# Substitutions in a minibinder against Dyella FliJ

Target, the flagellar protein FliJ from Dyella: MSGRKQHAYEVALRMARVKELRAQMALAESVDKEQTAKQHVETVEAAREKVSLAVHACVVDERPVDLARYELLTQLSSALTDTWQHANNKLAQAAQQRTEKASENVQAKRHRERVHEHLDDVRLVLAHERAAKAMEEGVELWLESRGEAP

Starting design, a 90-residue minibinder: SVNAEKGEDLIQIFIDLANDKGILTDDQIEFVAEFFAEMAPPEALIEAAEKKIEFYESGGQGEDDVGALVTPEERVEALKKMIEFLEKLL

Predicted structure:
Amino acid sequence: MSGRKQHAYEVALRMARVKELRAQMALAESVDKEQTAKQHVETVEAAREKVSLAVHACVVDERPVDLARYELLTQLSSALTDTWQHANNKLAQAAQQRTEKASENVQAKRHRERVHEHLDDVRLVLAHERAAKAMEEGVELWLESRGEAP
Amino acid sequence: SVNAEKGEDLIQIFIDLANDKGILTDDQIEFVAEFFAEMAPPEALIEAAEKKIEFYESGGQGEDDVGALVTPEERVEALKKMIEFLEKLL
Repeated sequence: MSGRKQHAYEVALRMARVKELRAQMALAESVDKEQTAKQHVETVEAAREKVSLAVHACVVDERPVDLARYELLTQLSSALTDTWQHANNKLAQAAQQRTEKASENVQAKRHRERVHEHLDDVRLVLAHERAAKAMEEGVELWLESRGEAP
Repeated sequence: SVNAEKGEDLIQIFIDLANDKGILTDDQIEFVAEFFAEMAPPEALIEAAEKKIEFYESGGQGEDDVGALVTPEERVEALKKMIEFLEKLL
């Protein structure tokens, strides 16, 4: 009967360890997704800088300004601004998700630690009960060996 | 790899340009191809464009394709022209 409580906590501890491992894997995935999103922002920013330099070169050149090229560069700049906003929104979402997974990982670790502590407490109580029963049985046997039991 | 990821990012920017501005002329596609080739190897850009062609030909639609001024078929045509110009840079 007392072993049922110990077994229940042993099962709960195994489940908590699985949940912690799943949380660790989810966090690792979210870190990778955030890194990919960050790299995309960096690529878009590099492209924006390159367009800015190309626009400057187009205007500073003493040759006649190539209006077709200038117009294409401004269209590309506009598209890159929209892309930059979208990339930053995706990065913010990935960062938020990574933060949530980090919090879930901490919570899963704390939960596993609490379950382990409860299991240790149950084991201590059971050990004390076994010791008390063993002492009581020893006293009864001693009394029987002396013929004092009614 | 870094080059493959840059190629994919730059090709998505090209698609976004077409989605926002409509059908691009051959001169516009050539300019963008040459411009992007300064940022990533032409081989990586070609591989990324081929992946996008397969994606659209299979019926795929990205999040950024919603509300676009071009059809999936028009994106594929633009990507094929982009590849033609990039191959000249190999």

The site lay on two helical stretches of the target, roughly Thr36 to Ala54 and Arg69 to His86. Target Val44, Ala47, Val51, Leu72, Leu73, Leu76 and Leu80 formed a nonpolar surface, bordered by polar and charged residues such as Gln39, His40, Lys50 and Asp82. The binder faced it with helices 1 and 2 and a loop. All structures and binding outcomes here were computed rather than measured.

## Round 1: Leu10Phe/Asp20Lys

Leu10Phe/Asp20Lys ranked higher than the starting design and became the best design so far. Both positions were in binder helix 1. Asp20 had placed a negative charge beside target Asp82, whereas lysine formed a salt bridge with it. The larger Phe10 kept leucine's contact with target Thr43 and also reached Ala47. Relieved repulsion and broader packing were both plausible contributors, but their effects were not separated.

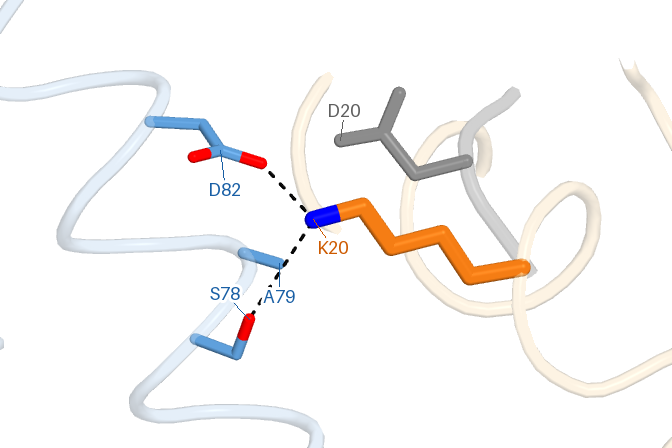
Asp20Lys, with the old side chain in gray, the new one in orange, and target Ser78, Ala79 and Asp82 in blue. In every panel, a dashed line is a polar contact in that particular model; the text follows the consensus of the predictions, so the two can differ.

## Round 2: Glu5Ile/Asp9Ser

Predicted affinity was higher with Glu5Ile/Asp9Ser, and both substitutions were carried forward. Near the start of binder helix 1, Glu5 had only grazed target Thr36, while isoleucine packed against Thr36 and Gln39. Binder Ser9 preserved aspartate's hydrogen bond to target His40 and added contact with Thr43. A branched hydrocarbon can rest against the carbon atoms of polar side chains, which may have contributed.

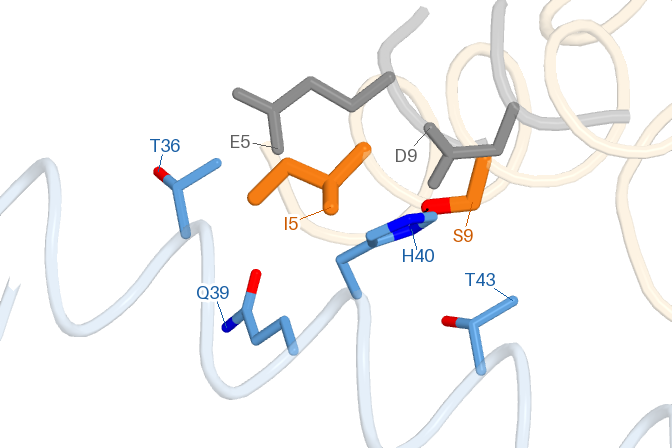
Glu5Ile and Asp9Ser beside target Thr36, Gln39, His40 and Thr43.

## Round 3: Val2Ser/Ile5Ser

Val2Ser/Ile5Ser was predicted to bind worse than the best design so far and was dropped. Binder position 2 lost its marginal contact with target Gln39. At position 5, serine formed a hydrogen bond to target Gln39 but gave up packing against that residue and Thr36. A hydrogen bond competing with water may have been poor compensation.

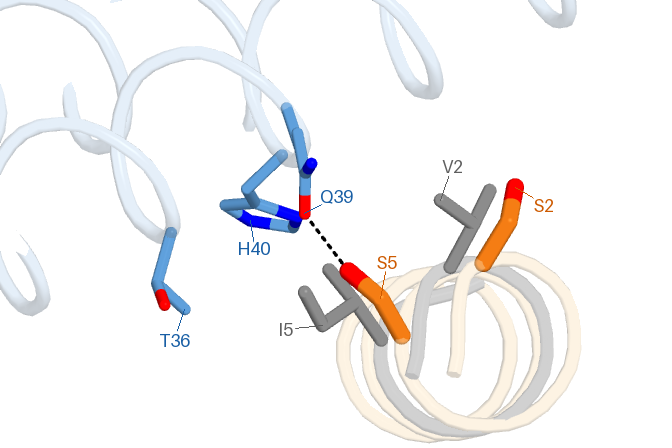
Val2Ser and Ile5Ser with target Thr36, Gln39 and His40.

## Round 4: Ile5Glu/Gln28Gly

The Ile5Glu/Gln28Gly variant ranked lower and was not kept. Binder Glu5 only brushed target Thr36 and Gln39, where isoleucine had packed. In binder helix 2, removing the Gln28 side chain left little contact with target Leu72, although binder Leu24 now reached it. Thinner packing at either position, or glycine's tendency to loosen a helix, could have explained the decline.

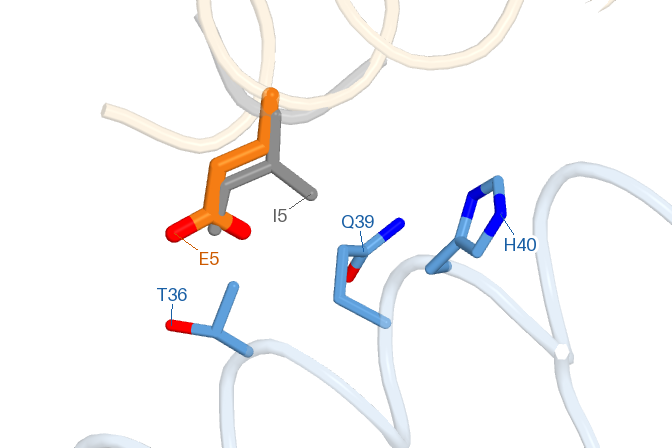
Ile5Glu near target Thr36, Gln39 and His40.

## Round 5: Leu17Trp/Phe36Met

Leu17Trp/Phe36Met was expected to be a much weaker binder and was set aside. Binder Leu17 in helix 1 and Phe36 in helix 2 had both rested against target Leu76, with Leu17 also meeting target Gln75. Neither replacement held a consistent contact. The binder shifted and lost its hydrogen bonds to target Ser78 and Thr83. Tryptophan may have been too bulky here, and flexible methionine may have replaced the phenyl ring poorly.

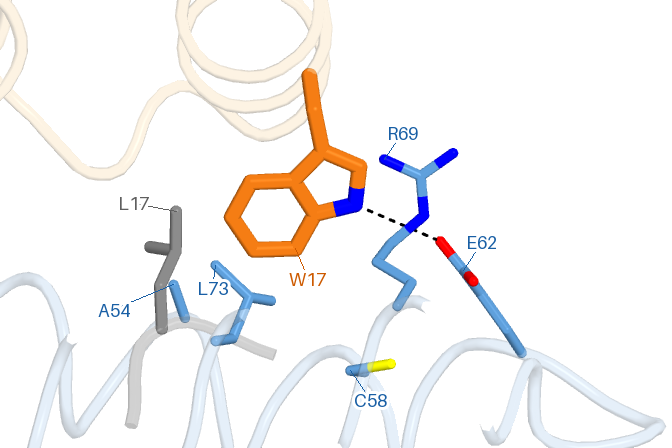
Leu17Trp, with the old binder laid onto the new pose, near target Ala54, Cys58, Glu62, Arg69 and Leu73.

## Round 6: Phe10Tyr/Leu17Glu

With Phe10Tyr/Leu17Glu, predicted affinity was far lower, so the best design so far stood. Binder Phe10 had contacted target Thr43, and binder Leu17 had covered target Gln75 and Leu76. The variant could not be placed reliably, leaving its contacts unknown. Burying a carboxylate against leucine would probably be costly, though tyrosine's added hydroxyl could also have interfered.

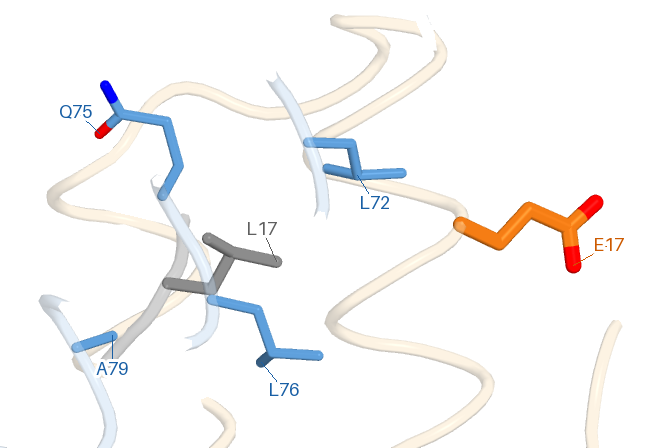
Leu17Glu, laid onto the earlier design's pose, with target Leu72, Gln75, Leu76 and Ala79.

## Round 7: Ile13Ala

Ile13Ala was predicted to bind better and became the best design so far. In the middle of binder helix 1, alanine retained isoleucine's contact with target Leu80 and added Thr83. Binder Glu8, Gln12 and Asp16 gained packing against target His40, Thr83 and Ala79, respectively. The smaller side chain probably let the helix settle closer to the target, and alanine's preference for helices may also have helped.

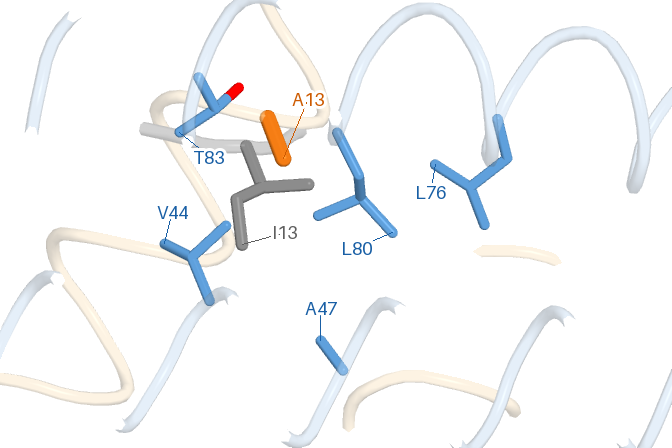
Ile13Ala among target Val44, Ala47, Leu76, Leu80 and Thr83.

## Round 8: Gly7Ala/Met82Leu

Gly7Ala/Met82Leu ranked far lower and was discarded. Neither binder position, in helices 1 and 4 respectively, had a persistent target contact before or after. Binder Ala13 lost contact with target Thr83, as did binder Asp64 with target His86, but these small losses did not explain so large a drop. Disturbed packing within the binder was one possibility.

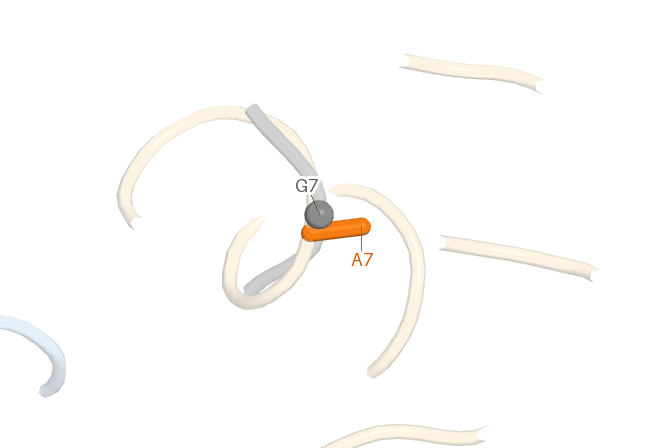
Gly7Ala, with no target residue close enough to be drawn.

## Round 9: Ile5Leu/Phe36Asn

Ile5Leu/Phe36Asn was predicted to bind far worse and was not retained. Binder Ile5 had packed against target Thr36, Gln39 and His40, and binder Phe36 against target Leu76. No dependable arrangement emerged for the variant. Exchanging an aromatic ring for a small polar amide beside a leucine was the more drastic chemical change, but the altered branching at position 5 could not be excluded.

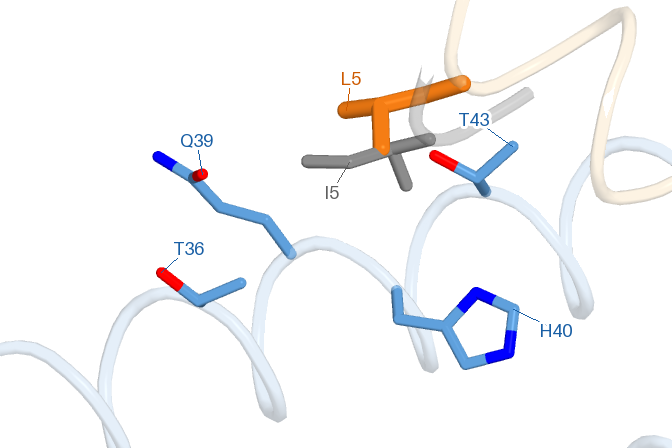
Ile5Leu with target Thr36, Gln39, His40 and Thr43.

## Round 10: Lys21Asn

Lys21Asn left predicted affinity about the same, and lysine stayed. Near the end of binder helix 1, asparagine reproduced both the hydrogen bond and the packing that lysine had made with target Gln75. A neutral amide apparently served this polar partner as well as a positive charge did.

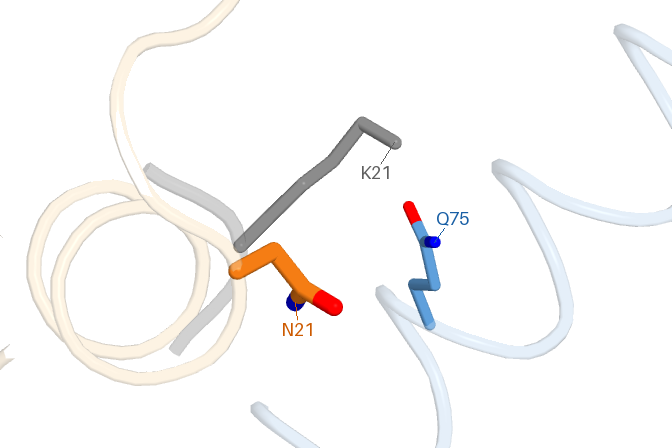
Lys21Asn next to target Gln75.

## Round 11: Lys20Asn/Glu38Met

Lys20Asn/Glu38Met ranked about level with the best design so far and was not adopted. Binder Asn20 made a hydrogen bond to target Asp82 in place of lysine's salt bridge and its contacts with target Ser78 and Ala79. In binder helix 2, Met38 lost glutamate's salt bridge and packing with target Lys50. Neither bridge seemed essential, perhaps because ion pairs exposed to water yield little net benefit.

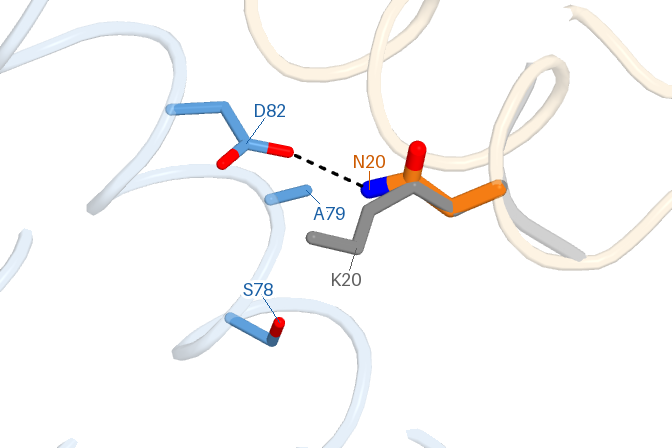
Lys20Asn facing target Ser78, Ala79 and Asp82.

## Round 12: Ala13Tyr/Phe35Met

Predicted affinity fell sharply with Ala13Tyr/Phe35Met, and neither substitution was kept. Binder Tyr13 added packing against target Val44 and Ala47 and a hydrogen bond to the Val44 backbone, yet binder Glu8, Ser9 and Gln12 lost packing. As with isoleucine, extra bulk may have held helix 1 away. Meanwhile, binder Phe35 in helix 2 had spanned target Lys50, Val51, Ala54 and Leu76, whereas methionine reached only Val51 and Leu73. Either change could have been costly.

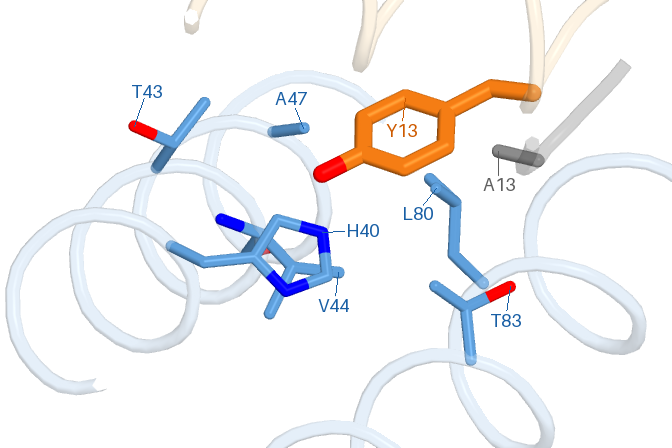
Ala13Tyr among target His40, Thr43, Val44, Ala47, Leu80 and Thr83.

## Round 13: Asp16Lys

Asp16Lys was predicted to bind about equally well and was not carried forward. In binder helix 1, aspartate had touched target Ala79 and formed a hydrogen bond to Thr83. Lysine lay along target Ala79, Asp82 and Thr83 without that bond, while binder Ser9, Ala13 and Lys20 each lost some packing. The gains and losses may have cancelled.

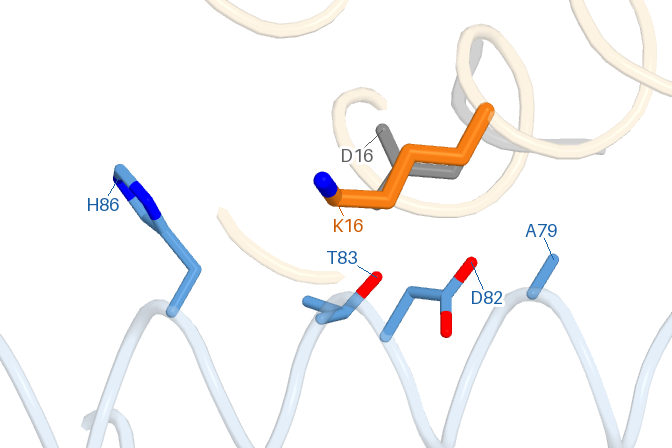
Asp16Lys beside target Ala79, Asp82, Thr83 and His86.

## Round 14: Ile5Tyr

Ile5Tyr ranked far lower, so isoleucine remained. Tyrosine kept contact with target Thr36 and His40 and added a hydrogen bond to Thr36, but no longer packed against Gln39. Binder Glu8 also lost contact with target His40, and binder Gln12 and Ala13 with target Thr83. The large ring probably disturbed the seating of helix 1 well beyond its own position.

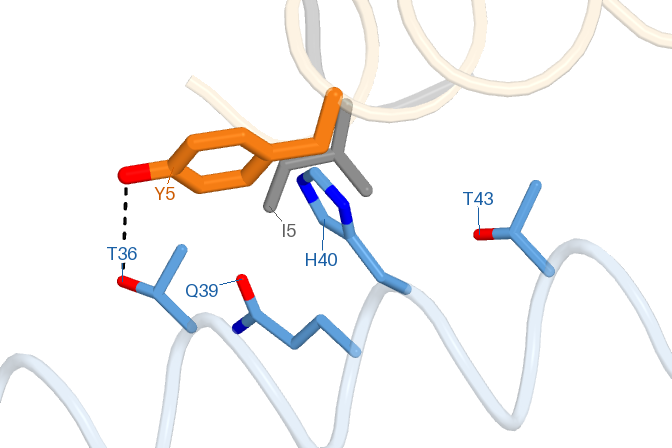
Ile5Tyr near target Thr36, Gln39, His40 and Thr43.

## Round 15: Ser9Asp

Ser9Asp made little difference to predicted affinity, and serine was retained. Aspartate kept the hydrogen bond to target His40 and packed against His40 and Val44 instead of Thr43. Binder position 9 thus accepted either small hydrogen-bonding residue. This hinted that Ile5 mattered more in round 2, although position 13 had changed in between.

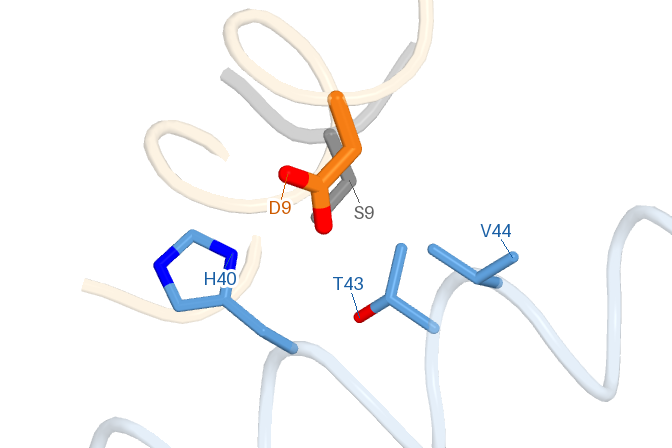
Ser9Asp with target His40, Thr43 and Val44.

## Round 16: Gln12Asn/Asp64Ser

Gln12Asn/Asp64Ser was expected to be a weaker binder and was dropped. In binder helix 1, Asn12 scarcely reached target Thr83, against which glutamine had packed. In the binder's loop, Ser64 lost aspartate's contact with target His86. Both replacements were shorter, suggesting that reach mattered at this edge of the site for one or both.

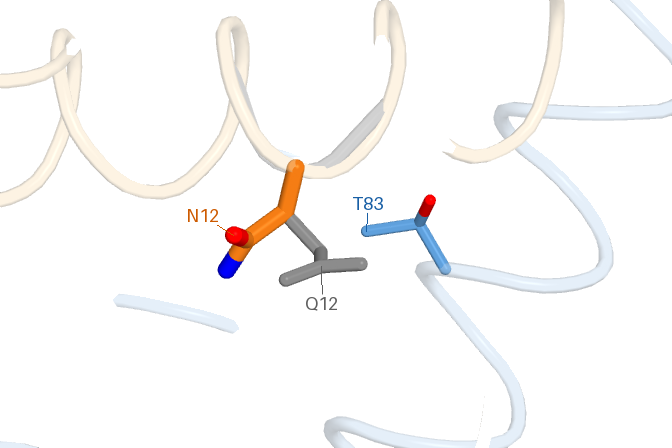
Gln12Asn next to target Thr83.

## Round 17: Met39Glu/Glu84Lys

The Met39Glu/Glu84Lys variant was predicted to bind much worse and was set aside. Binder Met39 in helix 2 had lain against target Ala47 and Lys50, while binder Glu84 in helix 4 had no lasting target contact. The new complex was too uncertain to interpret. Glutamate may have put charge where nonpolar packing was needed, despite the nearby lysine, or the charge reversal at position 84 may have affected the binder itself.

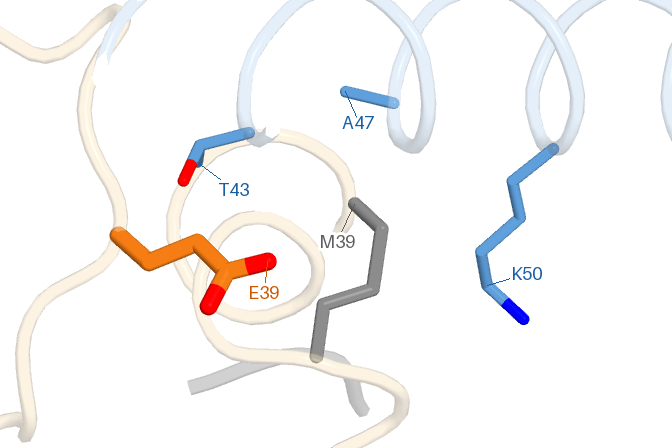
Met39Glu, laid onto the earlier design's pose, with target Thr43, Ala47 and Lys50.

## Round 18: Lys21Ser/Phe35Ile

Lys21Ser/Phe35Ile ranked about the same, leaving the best design so far unchanged. Binder Ser21 lost lysine's contacts with target Gln75. Binder Ile35 kept target Leu76 but exchanged Lys50, Val51 and Ala54 for Ala47 and Leu80. The binder sat differently on the target, so the similar rank may have reflected another way of covering the nonpolar surface.

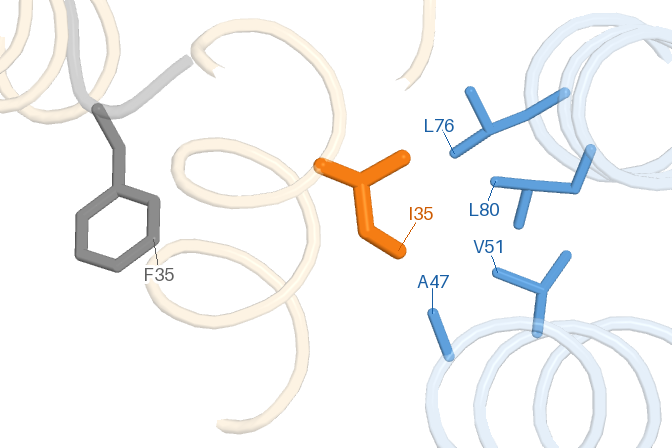
Phe35Ile, with the old binder laid onto the new pose, among target Ala47, Val51, Leu76 and Leu80.

## The final design

The best design overall came from round 7 and ranked far higher than the start. It carried Glu5Ile/Asp9Ser/Leu10Phe/Ile13Ala/Asp20Lys, all in helix 1, and its interface was predicted with confidence.

Final sequence: SVNAIKGESFIQAFIDLANKKGILTDDQIEFVAEFFAEMAPPEALIEAAEKKIEFYESGGQGEDDVGALVTPEERVEALKKMIEFLEKLL

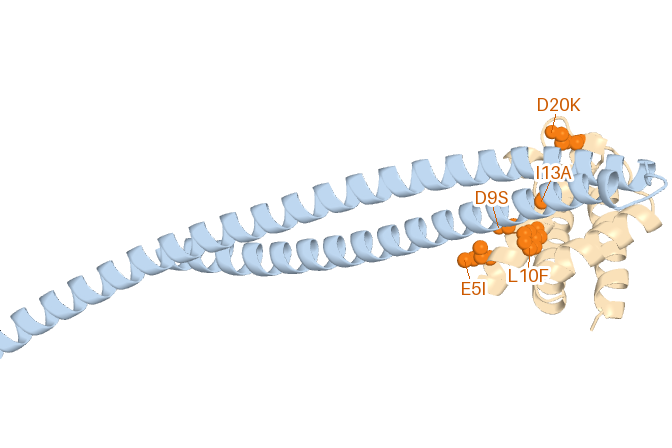
The final complex, with the target in pale blue, the binder in pale orange, and side chains that differ from the start as orange spheres.

## What this target wants from a binder

The predictions favored nonpolar side chains over the middle of the site. Binder Leu17, Phe35 and Phe36 converged on target Leu76, and binder Phe10 and Met39 met target Ala47. Binder Phe31, never varied, covered target Arg69, Leu72 and Leu73. Every variant that replaced binder Leu17, Phe36 or Met39 ranked far lower, although each carried a second substitution.

Along binder helix 1, the predictions favored a close fit: small alanine at position 13, facing target Leu80 and Thr83, and medium-sized, nonpolar isoleucine at position 5, facing target Thr36 and Gln39. The polar border was more permissive. Serine or aspartate served at binder position 9, aspartate or lysine at 16, and lysine or asparagine at 20 and 21, opposite target Asp82 and Gln75 respectively.

The predictions argued against tyrosine at binder position 5 and bulk at 13. Paired substitutions also cautioned against negative charge at binder positions 17, 20 and 39, against shortening residues 12, 28 and 64, and against assuming that changes away from the interface are harmless. Preserving the packing of the whole helix generally fared better than adding a hydrogen bond at its expense.